# Mutating a nanobody against a WYL domain-containing protein

The target is a WYL domain-containing protein from Clostridium sp. BL8.

Target sequence: MYDNYLKTSLEAHKAINIMYMKNSEITQRKIKVLKIRDEDIEAFCYLRHGIRHFRKENILAVEYIQ

Starting nanobody, numbered sequentially along the chain: QVQLVETGGGLVQPGGSLRLSCAASGFTSNIFLSGWARQVPGKGLEWVSYILDNGRIYYQDSVKGRFTISRDNAKSTVYLQMNSLKPEDTAVYYCATALKERVFAPDGFSWGQGTQVTVSS

Modelled complex:
């Protein structure tokens, strides 16, 4: 569903915002995609100040920043 | 703006059933997410179930197989059928929606006032 957003973040080295579901909580995360796999992505997460994995099925919404 | 009214809460015995309803009014076009979160005593707010605009449905593990979410678009109403209720389901249940264009806004979710569900002998 959001593959174009993820690919753009990866290829252009740009941050995006995602709405992410984990542990019965929905949170907004600013991330920069580093690798795209079949079921998950590897991205730098600005909230956690590090590289994290995000399952694609748990990404509820995505927007470009600016 | 979306306004939400929950109904259907109450006191029920363990093993019983309740059906919650959430009627939406106002600007209800382009709803991205409709669902239910609950405030369990001693815990933070947790999502129980939701339906996305693409039809995907989420259930928290503790309610899978017992709760069923559904939507009637003609009535702008979302329902939560709660079967096999347990004391641990006791909580205030809040209906919530997010409009597609506002999901990232600071007030992107609209919330109802809540309805109490109490499961007790």
């Amino acid at each position: 569903m959001y593959d174009n957003y993820l690919k753009t973040s990866l290829e252009a080295h740009k941050a995006i915002n995602i709405m992410y579901m984990k542990n019965s909580e929905i949170t907004q995360r600013k991330i920069k995609v580093l690798k795209i796999r079949d079921e998950d992505i590897e991205a730098f997460c600005y909230l956690r100040h590090g590289i994290r994995h995000f399952r694609k099925e748990n990404i509820l919404a995505v927007e470009y920043i600016q | 703006q979306v306004q939400l009214v929950e109904t259907g809460g109450g006191l029920v015995q363990p093993g019983g059933s309740l059906r919650l309803s959430c009627a939406a009014s106002g600007f209800t076009s382009n709803i991205f997410l409709s669902g239910w979160a609950r405030q369990v005593p001693g815990k933070g707010l947790e999502w129980v179930s939701y339906i996305l605009d693409n039809g995907r449905i989420y259930y928290q593990d503790s309610v899978k197989g017992r709760f069923t979410i559904s939507r009637d678009n003609a009535k702008s109403t979302v329902y939560l059928q709660m079967n096999s209720l347990k004391p641990e389901d006791t909580a205030v249940y809040y209906c919530a929606t997010a409009l597609k264009e506002r999901v990232f806004a600071p007030d992107g979710f609209s919330w109802g006032q809540g309805t109490q569900v109490t499961v007790s002998s």

All structures and binding outcomes described here are computed, and none is measured.

## Round 1: Y58W

The sequence containing Y58W is predicted to bind the target about as tightly as the starting design. Y58, in the binder's CDR2, packs against target M21 and donates or accepts a hydrogen bond at target S24. Tryptophan keeps the M21 contact but meets S24 through packing alone. Its larger ring may make up for the missing hydrogen bond without adding anything further. The starting design remains the template, the best design so far and the basis for the next mutation.

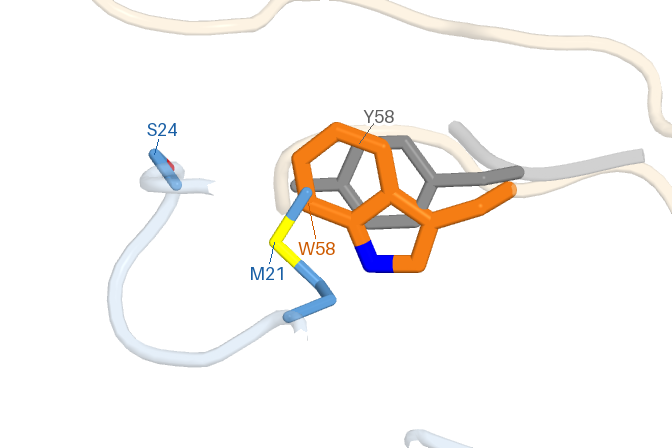
Y58W beside target M21 and S24, with the old side chain in gray, the new one in orange and target residues in blue. In every panel, a dashed line is a polar contact in that particular model; the text goes by what most predictions agree on, which may be fewer bonds.

## Round 2: Y50L

Y50L is likely an improvement. In the template, CDR2 residue Y50 lies against M21, I26 and L60, a hydrophobic patch on the target's strands. Leucine holds on to M21 and I26 but no longer reaches L60.

The binder's neighboring residues shift in response. Y58 now packs against target L60 and forms a hydrogen bond to the backbone of target E57, while R56 gains one to the backbone of target I59. A reasonable inference is that the smaller side chain still suits the nonpolar patch while letting the rest of CDR2 settle closer. Y50L enters the template.

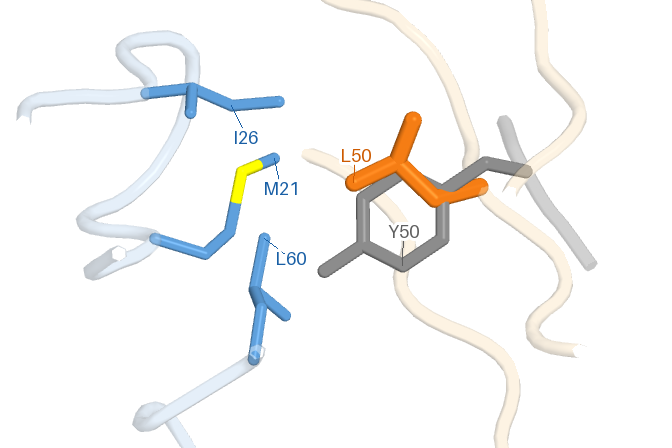
Y50L with target M21, I26 and L60.

## Round 3: N54D

The predicted effect of N54D on binding is positive. This CDR2 position only grazes target M1, whether it holds asparagine or aspartate, so its contacts do not explain the gain. The mutation adds a negative charge with little change in shape, which could influence local electrostatics or the conformation of the loop. N54D is carried forward alongside Y50L.

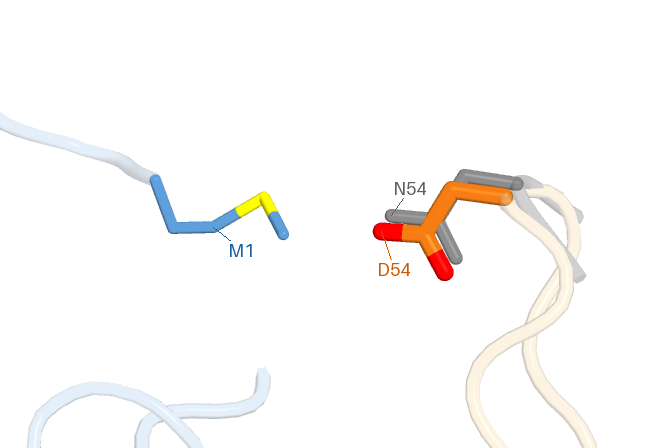
N54D near target M1.

## Round 4: R56I

The computed affinity conferred by R56I trails far behind that of the template. In the current model, CDR2 residue R56 packs against target M1 and forms hydrogen bonds with target Y2 and the backbone of target E57, I59 and L60. Isoleucine retains only the M1 contact.

Arginine ends in a guanidinium group that can donate hydrogen bonds in several directions, making it a good partner for exposed backbone carbonyls. A short hydrocarbon side chain offers them nothing, which probably accounts for the loss. R56 stays.

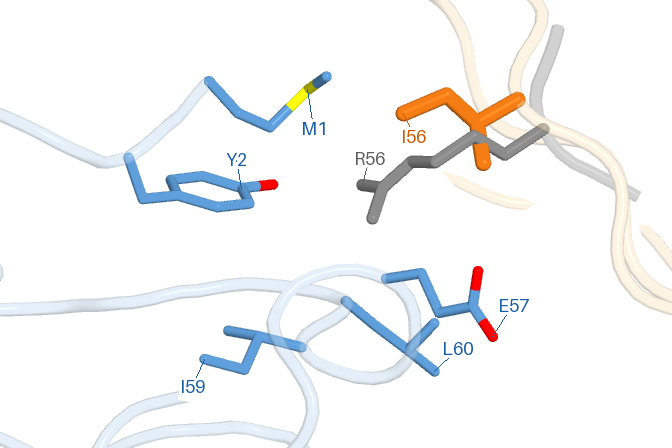
R56I with target M1, Y2, E57, I59 and L60.

## Round 5: F32S

With F32S in place, the binder is expected to hold the target more loosely. F32, in CDR1, covers target L60 and A61, whereas serine makes no lasting contact with the target.

Packing also shifts elsewhere. Binder W47, V103 and F109 pick up target M21, M19 and I26, respectively, while binder L50 loses target I26 and binder Q60 loses target S24. The new contacts apparently do not compensate for removing an aromatic ring from a nonpolar surface. The template keeps F32.

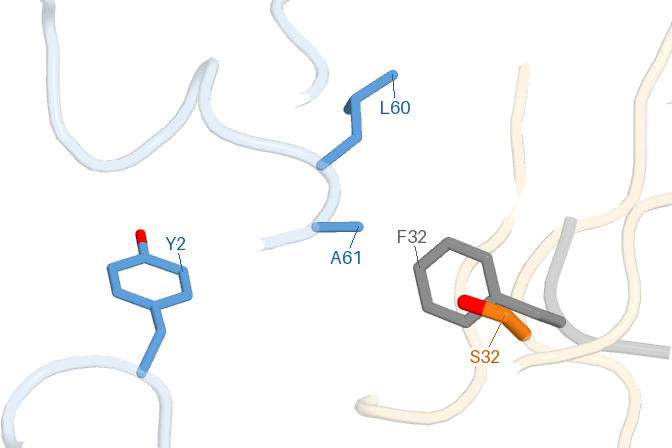
F32S with target Y2, L60 and A61.

## Round 6: F104I

The sequence containing F104I is predicted to bind far more loosely than the template. F104, in CDR3, packs against two stretches of target strand, N17 to M19 and A61 to E63. It also packs against target Q28, with which it shares a backbone hydrogen bond.

Isoleucine loses I18, M19 and the hydrogen bond, although binder V103 gains a contact with target A61. Hydrophobicity alone seems insufficient here: a side chain that branches next to the backbone probably cannot fill the space as a flat ring does. F104 is retained.

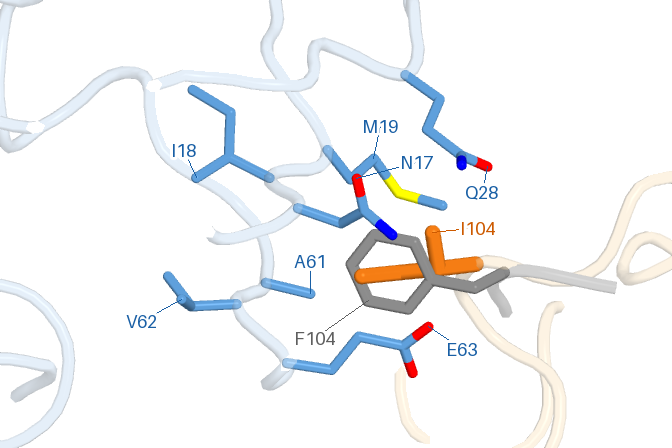
F104I with target N17, I18, M19, Q28, A61, V62 and E63.

## Round 7: F104L

F104L is likely a setback, though a smaller one than F104I. Leucine preserves the backbone hydrogen bond to target Q28 and much of the packing, including target M19, but gives up target N17 and I18. Binder V103 and F109 also come to rest against M19.

Like phenylalanine, leucine branches one carbon farther from the backbone than isoleucine does, which may explain why it is the closer substitute. It still lacks the reach of the ring, and the template is unchanged.

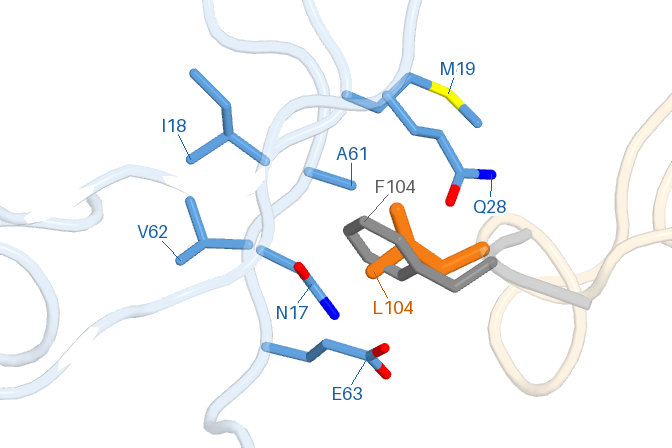
F104L with target N17, I18, M19, Q28, A61, V62 and E63.

## Round 8: R56H

The modelled effect of R56H on binding is negative. Histidine makes only a glancing contact with target E57, losing the packing on target M1 and all of arginine's hydrogen bonds. Although histidine can donate a hydrogen bond, it is shorter and usually uncharged at neutral pH. Together with R56I, this suggests that the site needs reach as well as polarity. The template keeps R56.

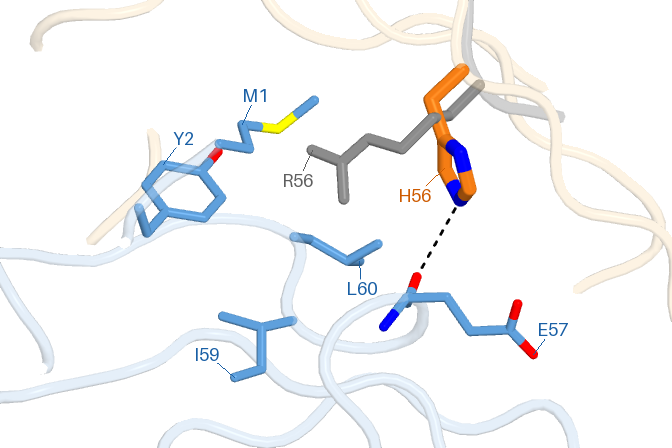
R56H with target M1, Y2, E57, I59 and L60.

## Round 9: R56M and F104L

The predicted affinity conferred by R56M and F104L together falls far below that of the template. The variant cannot be placed reliably on the target, so its contacts are unknown.

Methionine is long, but it cannot reproduce arginine's hydrogen bonds to the target backbone, and F104L is already unfavorable alone. Weakening CDR2 and CDR3 at once may leave too little to anchor the complex. R56M is not tested by itself, so its share of the loss is uncertain. Neither mutation is kept.

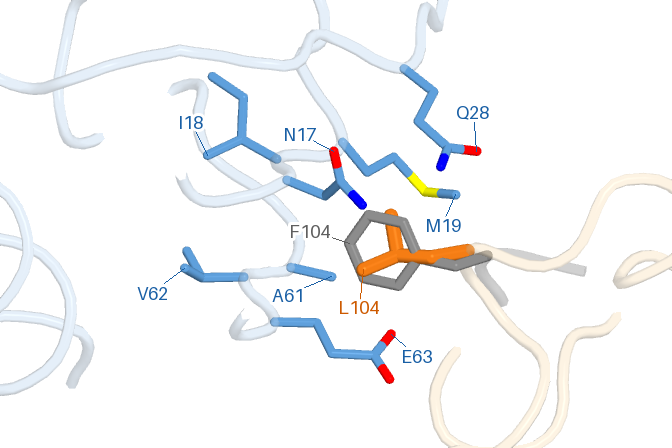
F104L, one mutation of the pair, with target N17, I18, M19, Q28, A61, V62 and E63.

## Round 10: L33E

Once L33E is introduced, the binder is expected to bind much more weakly, and no dependable model of the complex emerges. CDR1 residue L33 only brushes target L60 in the template, so lost contact hardly explains the size of the effect. Glutamate may bring a poorly solvated charge next to the hydrophobic patch, or disturb the loop that presents binder F32. L33 stays.

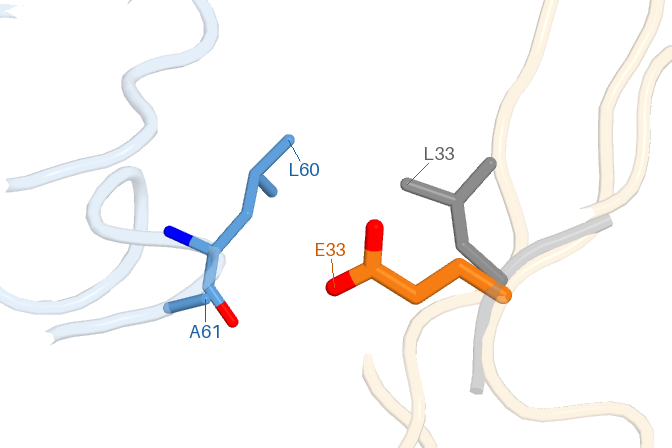
L33E, with the variant laid onto the template's pose, near target L60 and A61.

## Round 11: L52F

The sequence containing L52F is predicted to bind with essentially unchanged tightness. Both side chains at this CDR2 position pack against target L60. With phenylalanine, binder W47 gains target M21, and binder V103 and F109 gain target M19. However, binder F32 loses target L60, and binder L50 loses target M21 and I26. The extra bulk appears to redistribute the packing without improving it, and the template keeps L52.

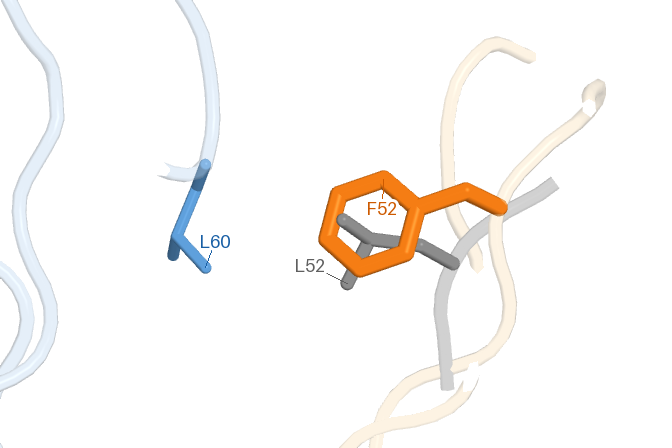
L52F against target L60.

## Round 12: F104Q

F104Q is likely a major setback. The variant has no trustworthy binding pose, so no new contacts can be assigned. Glutamine is flexible and polar, and presumably a poor replacement for a ring that lies against target I18, M19, A61 and V62. With isoleucine and leucine also falling short, the position appears to need both nonpolar character and a broad shape. F104 remains in the template.

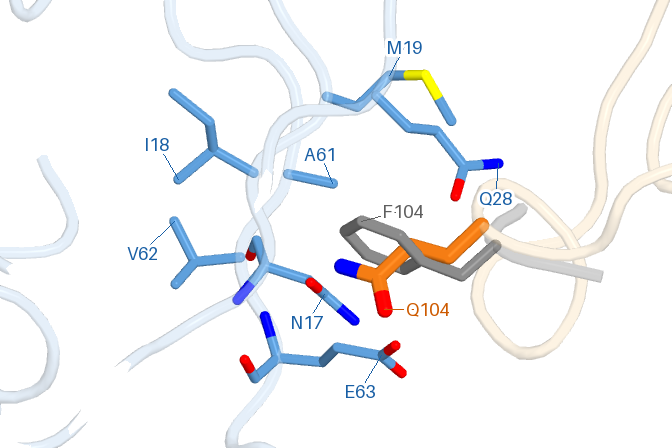
F104Q, with the variant laid onto the template's pose, among target N17, I18, M19, Q28, A61, V62 and E63.

## Round 13: A98I and V103I

The combined effect of A98I and V103I on binding is computed to be positive. Both positions are in CDR3. A98 has no persistent target contact, and I98 just reaches target M19. V103 only skims target M19, Q28 and A61, whereas I103 packs against M19 and A61 and forms a backbone hydrogen bond with Q28. Elsewhere, binder D61 gains target N23, and binder F32 loses target L60.

The added hydrocarbon plausibly fills spare room around target M19. The contacts change more at position 103, but neither mutation is tested alone, so the credit belongs to the pair. Both enter the template.

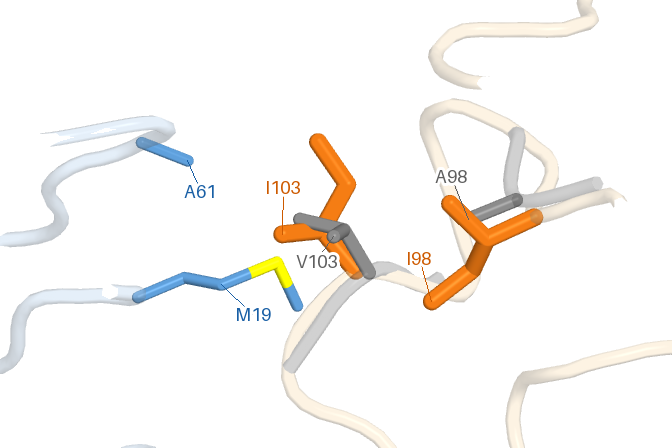
A98I and V103I with target M19 and A61.

## Round 14: I98F

The affinity conferred by I98F is predicted to trail that of the new template by a wide margin. Phenylalanine turns a faint touch on target M19 into real packing, but binder I103 loses both its own M19 contact and its backbone hydrogen bond to target Q28. The ring probably crowds its CDR3 neighbor out of position, so a better contact for one residue makes a poorer interface overall. I98 is retained.

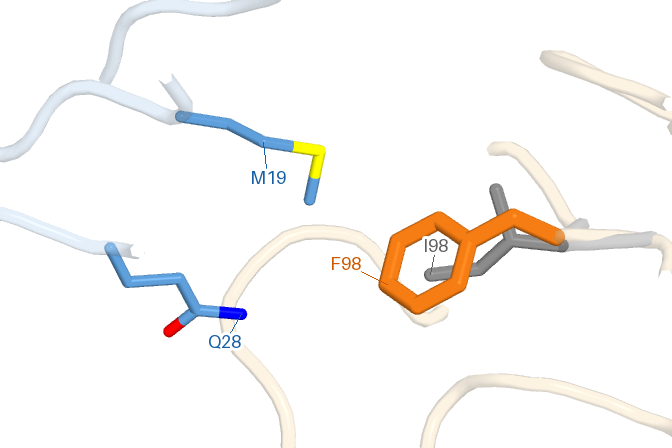
I98F with target M19 and Q28.

## Round 15: Y58M and Y59R

With Y58M and Y59R in CDR2, the binder is expected to bind less tightly. Y58 packs against target M21, E57 and L60 and forms a hydrogen bond to the E57 backbone. Methionine keeps M21 and L60 and reaches target N58, but loses both interactions with E57. Position 59 stays peripheral, with tyrosine grazing target N23 and arginine grazing target M21. Binder D61 also loses its packing on target N23.

The missing hydrogen bond may contribute, but Y58W gave one up in the starting design at no apparent cost, and the two mutations here cannot be separated. Neither is carried forward.

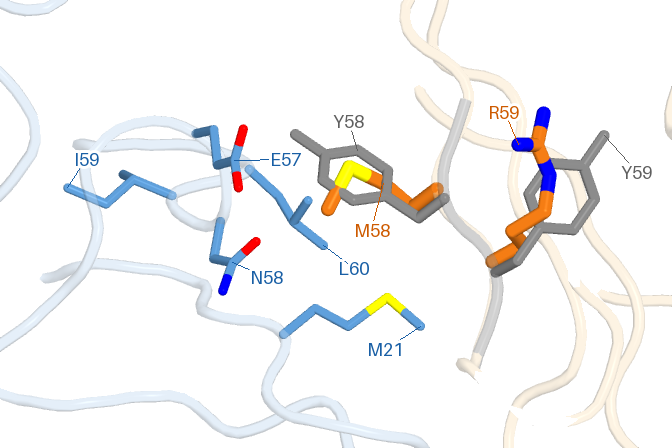
Y58M and Y59R with target M21, E57, N58, I59 and L60.

## Round 16: I103L

The sequence containing I103L is predicted to bind about as tightly as the template. Leucine preserves the packing on target M19 and A61 but loses the backbone hydrogen bond to target Q28, while binder L50 gains target L60. This suggests that nonpolar bulk at position 103 matters more than the exact branching or that particular hydrogen bond. The template keeps I103.

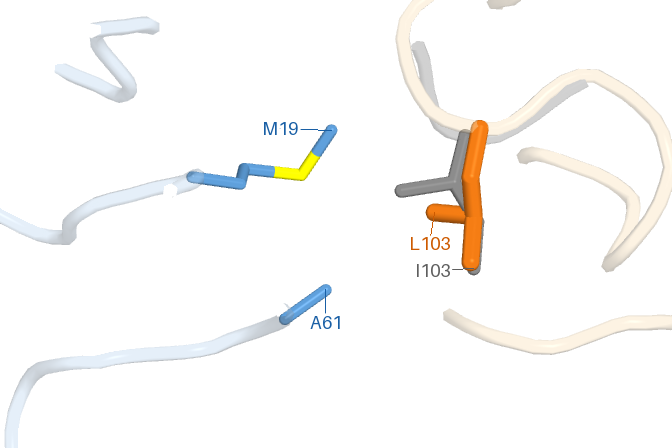
I103L with target M19 and A61.

## The final design

The best design is the template from round 13, carrying Y50L, N54D, A98I and V103I. It is predicted to bind far better than the starting nanobody, and its interface is modelled with confidence.

Final sequence: QVQLVETGGGLVQPGGSLRLSCAASGFTSNIFLSGWARQVPGKGLEWVSLILDDGRIYYQDSVKGRFTISRDNAKSTVYLQMNSLKPEDTAVYYCATILKERIFAPDGFSWGQGTQVTVSS

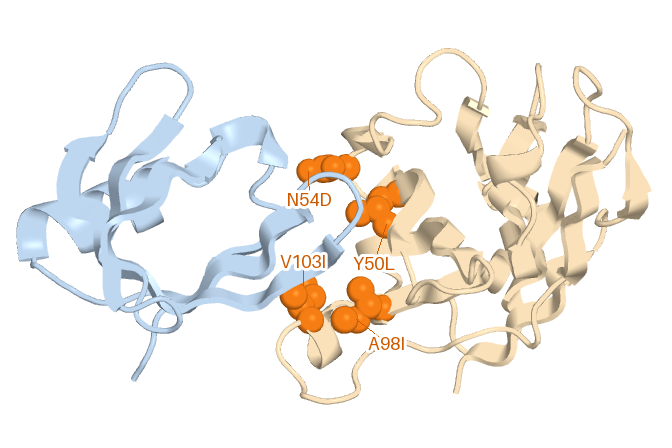
The final complex, with the target in pale blue, the binder in pale orange and the side chains that differ from the start as orange spheres.

## What this target wants from a binder

The predictions favor nonpolar packing across the target's strands, supported by hydrogen bonds to its backbone. Two binder residues stand out: F104, whose ring lies among target N17 to M19, Q28 and A61 to E63, and R56, whose long, charged side chain reaches target Y2 and the backbone of I59 and L60. Every replacement tried at either position lowers predicted binding.

Around these anchors, the models favor phenylalanine at binder position 32 against target A61, leucine at 50 against target M21 and I26, and an aromatic residue at 58 against target M21. Isoleucine at 98, paired with isoleucine or leucine at 103, suits the space near target M19. Aspartate is preferred to asparagine at 54, for reasons the contacts leave open. Binder framework residues W47, Q60 and D61 meet the target from N23 to I26, although no mutation tests their importance.

The predictions argue against a small polar residue at binder position 32, glutamate at 33 and a bulky ring at 98. They favor added bulk only where it leaves neighboring contacts largely intact.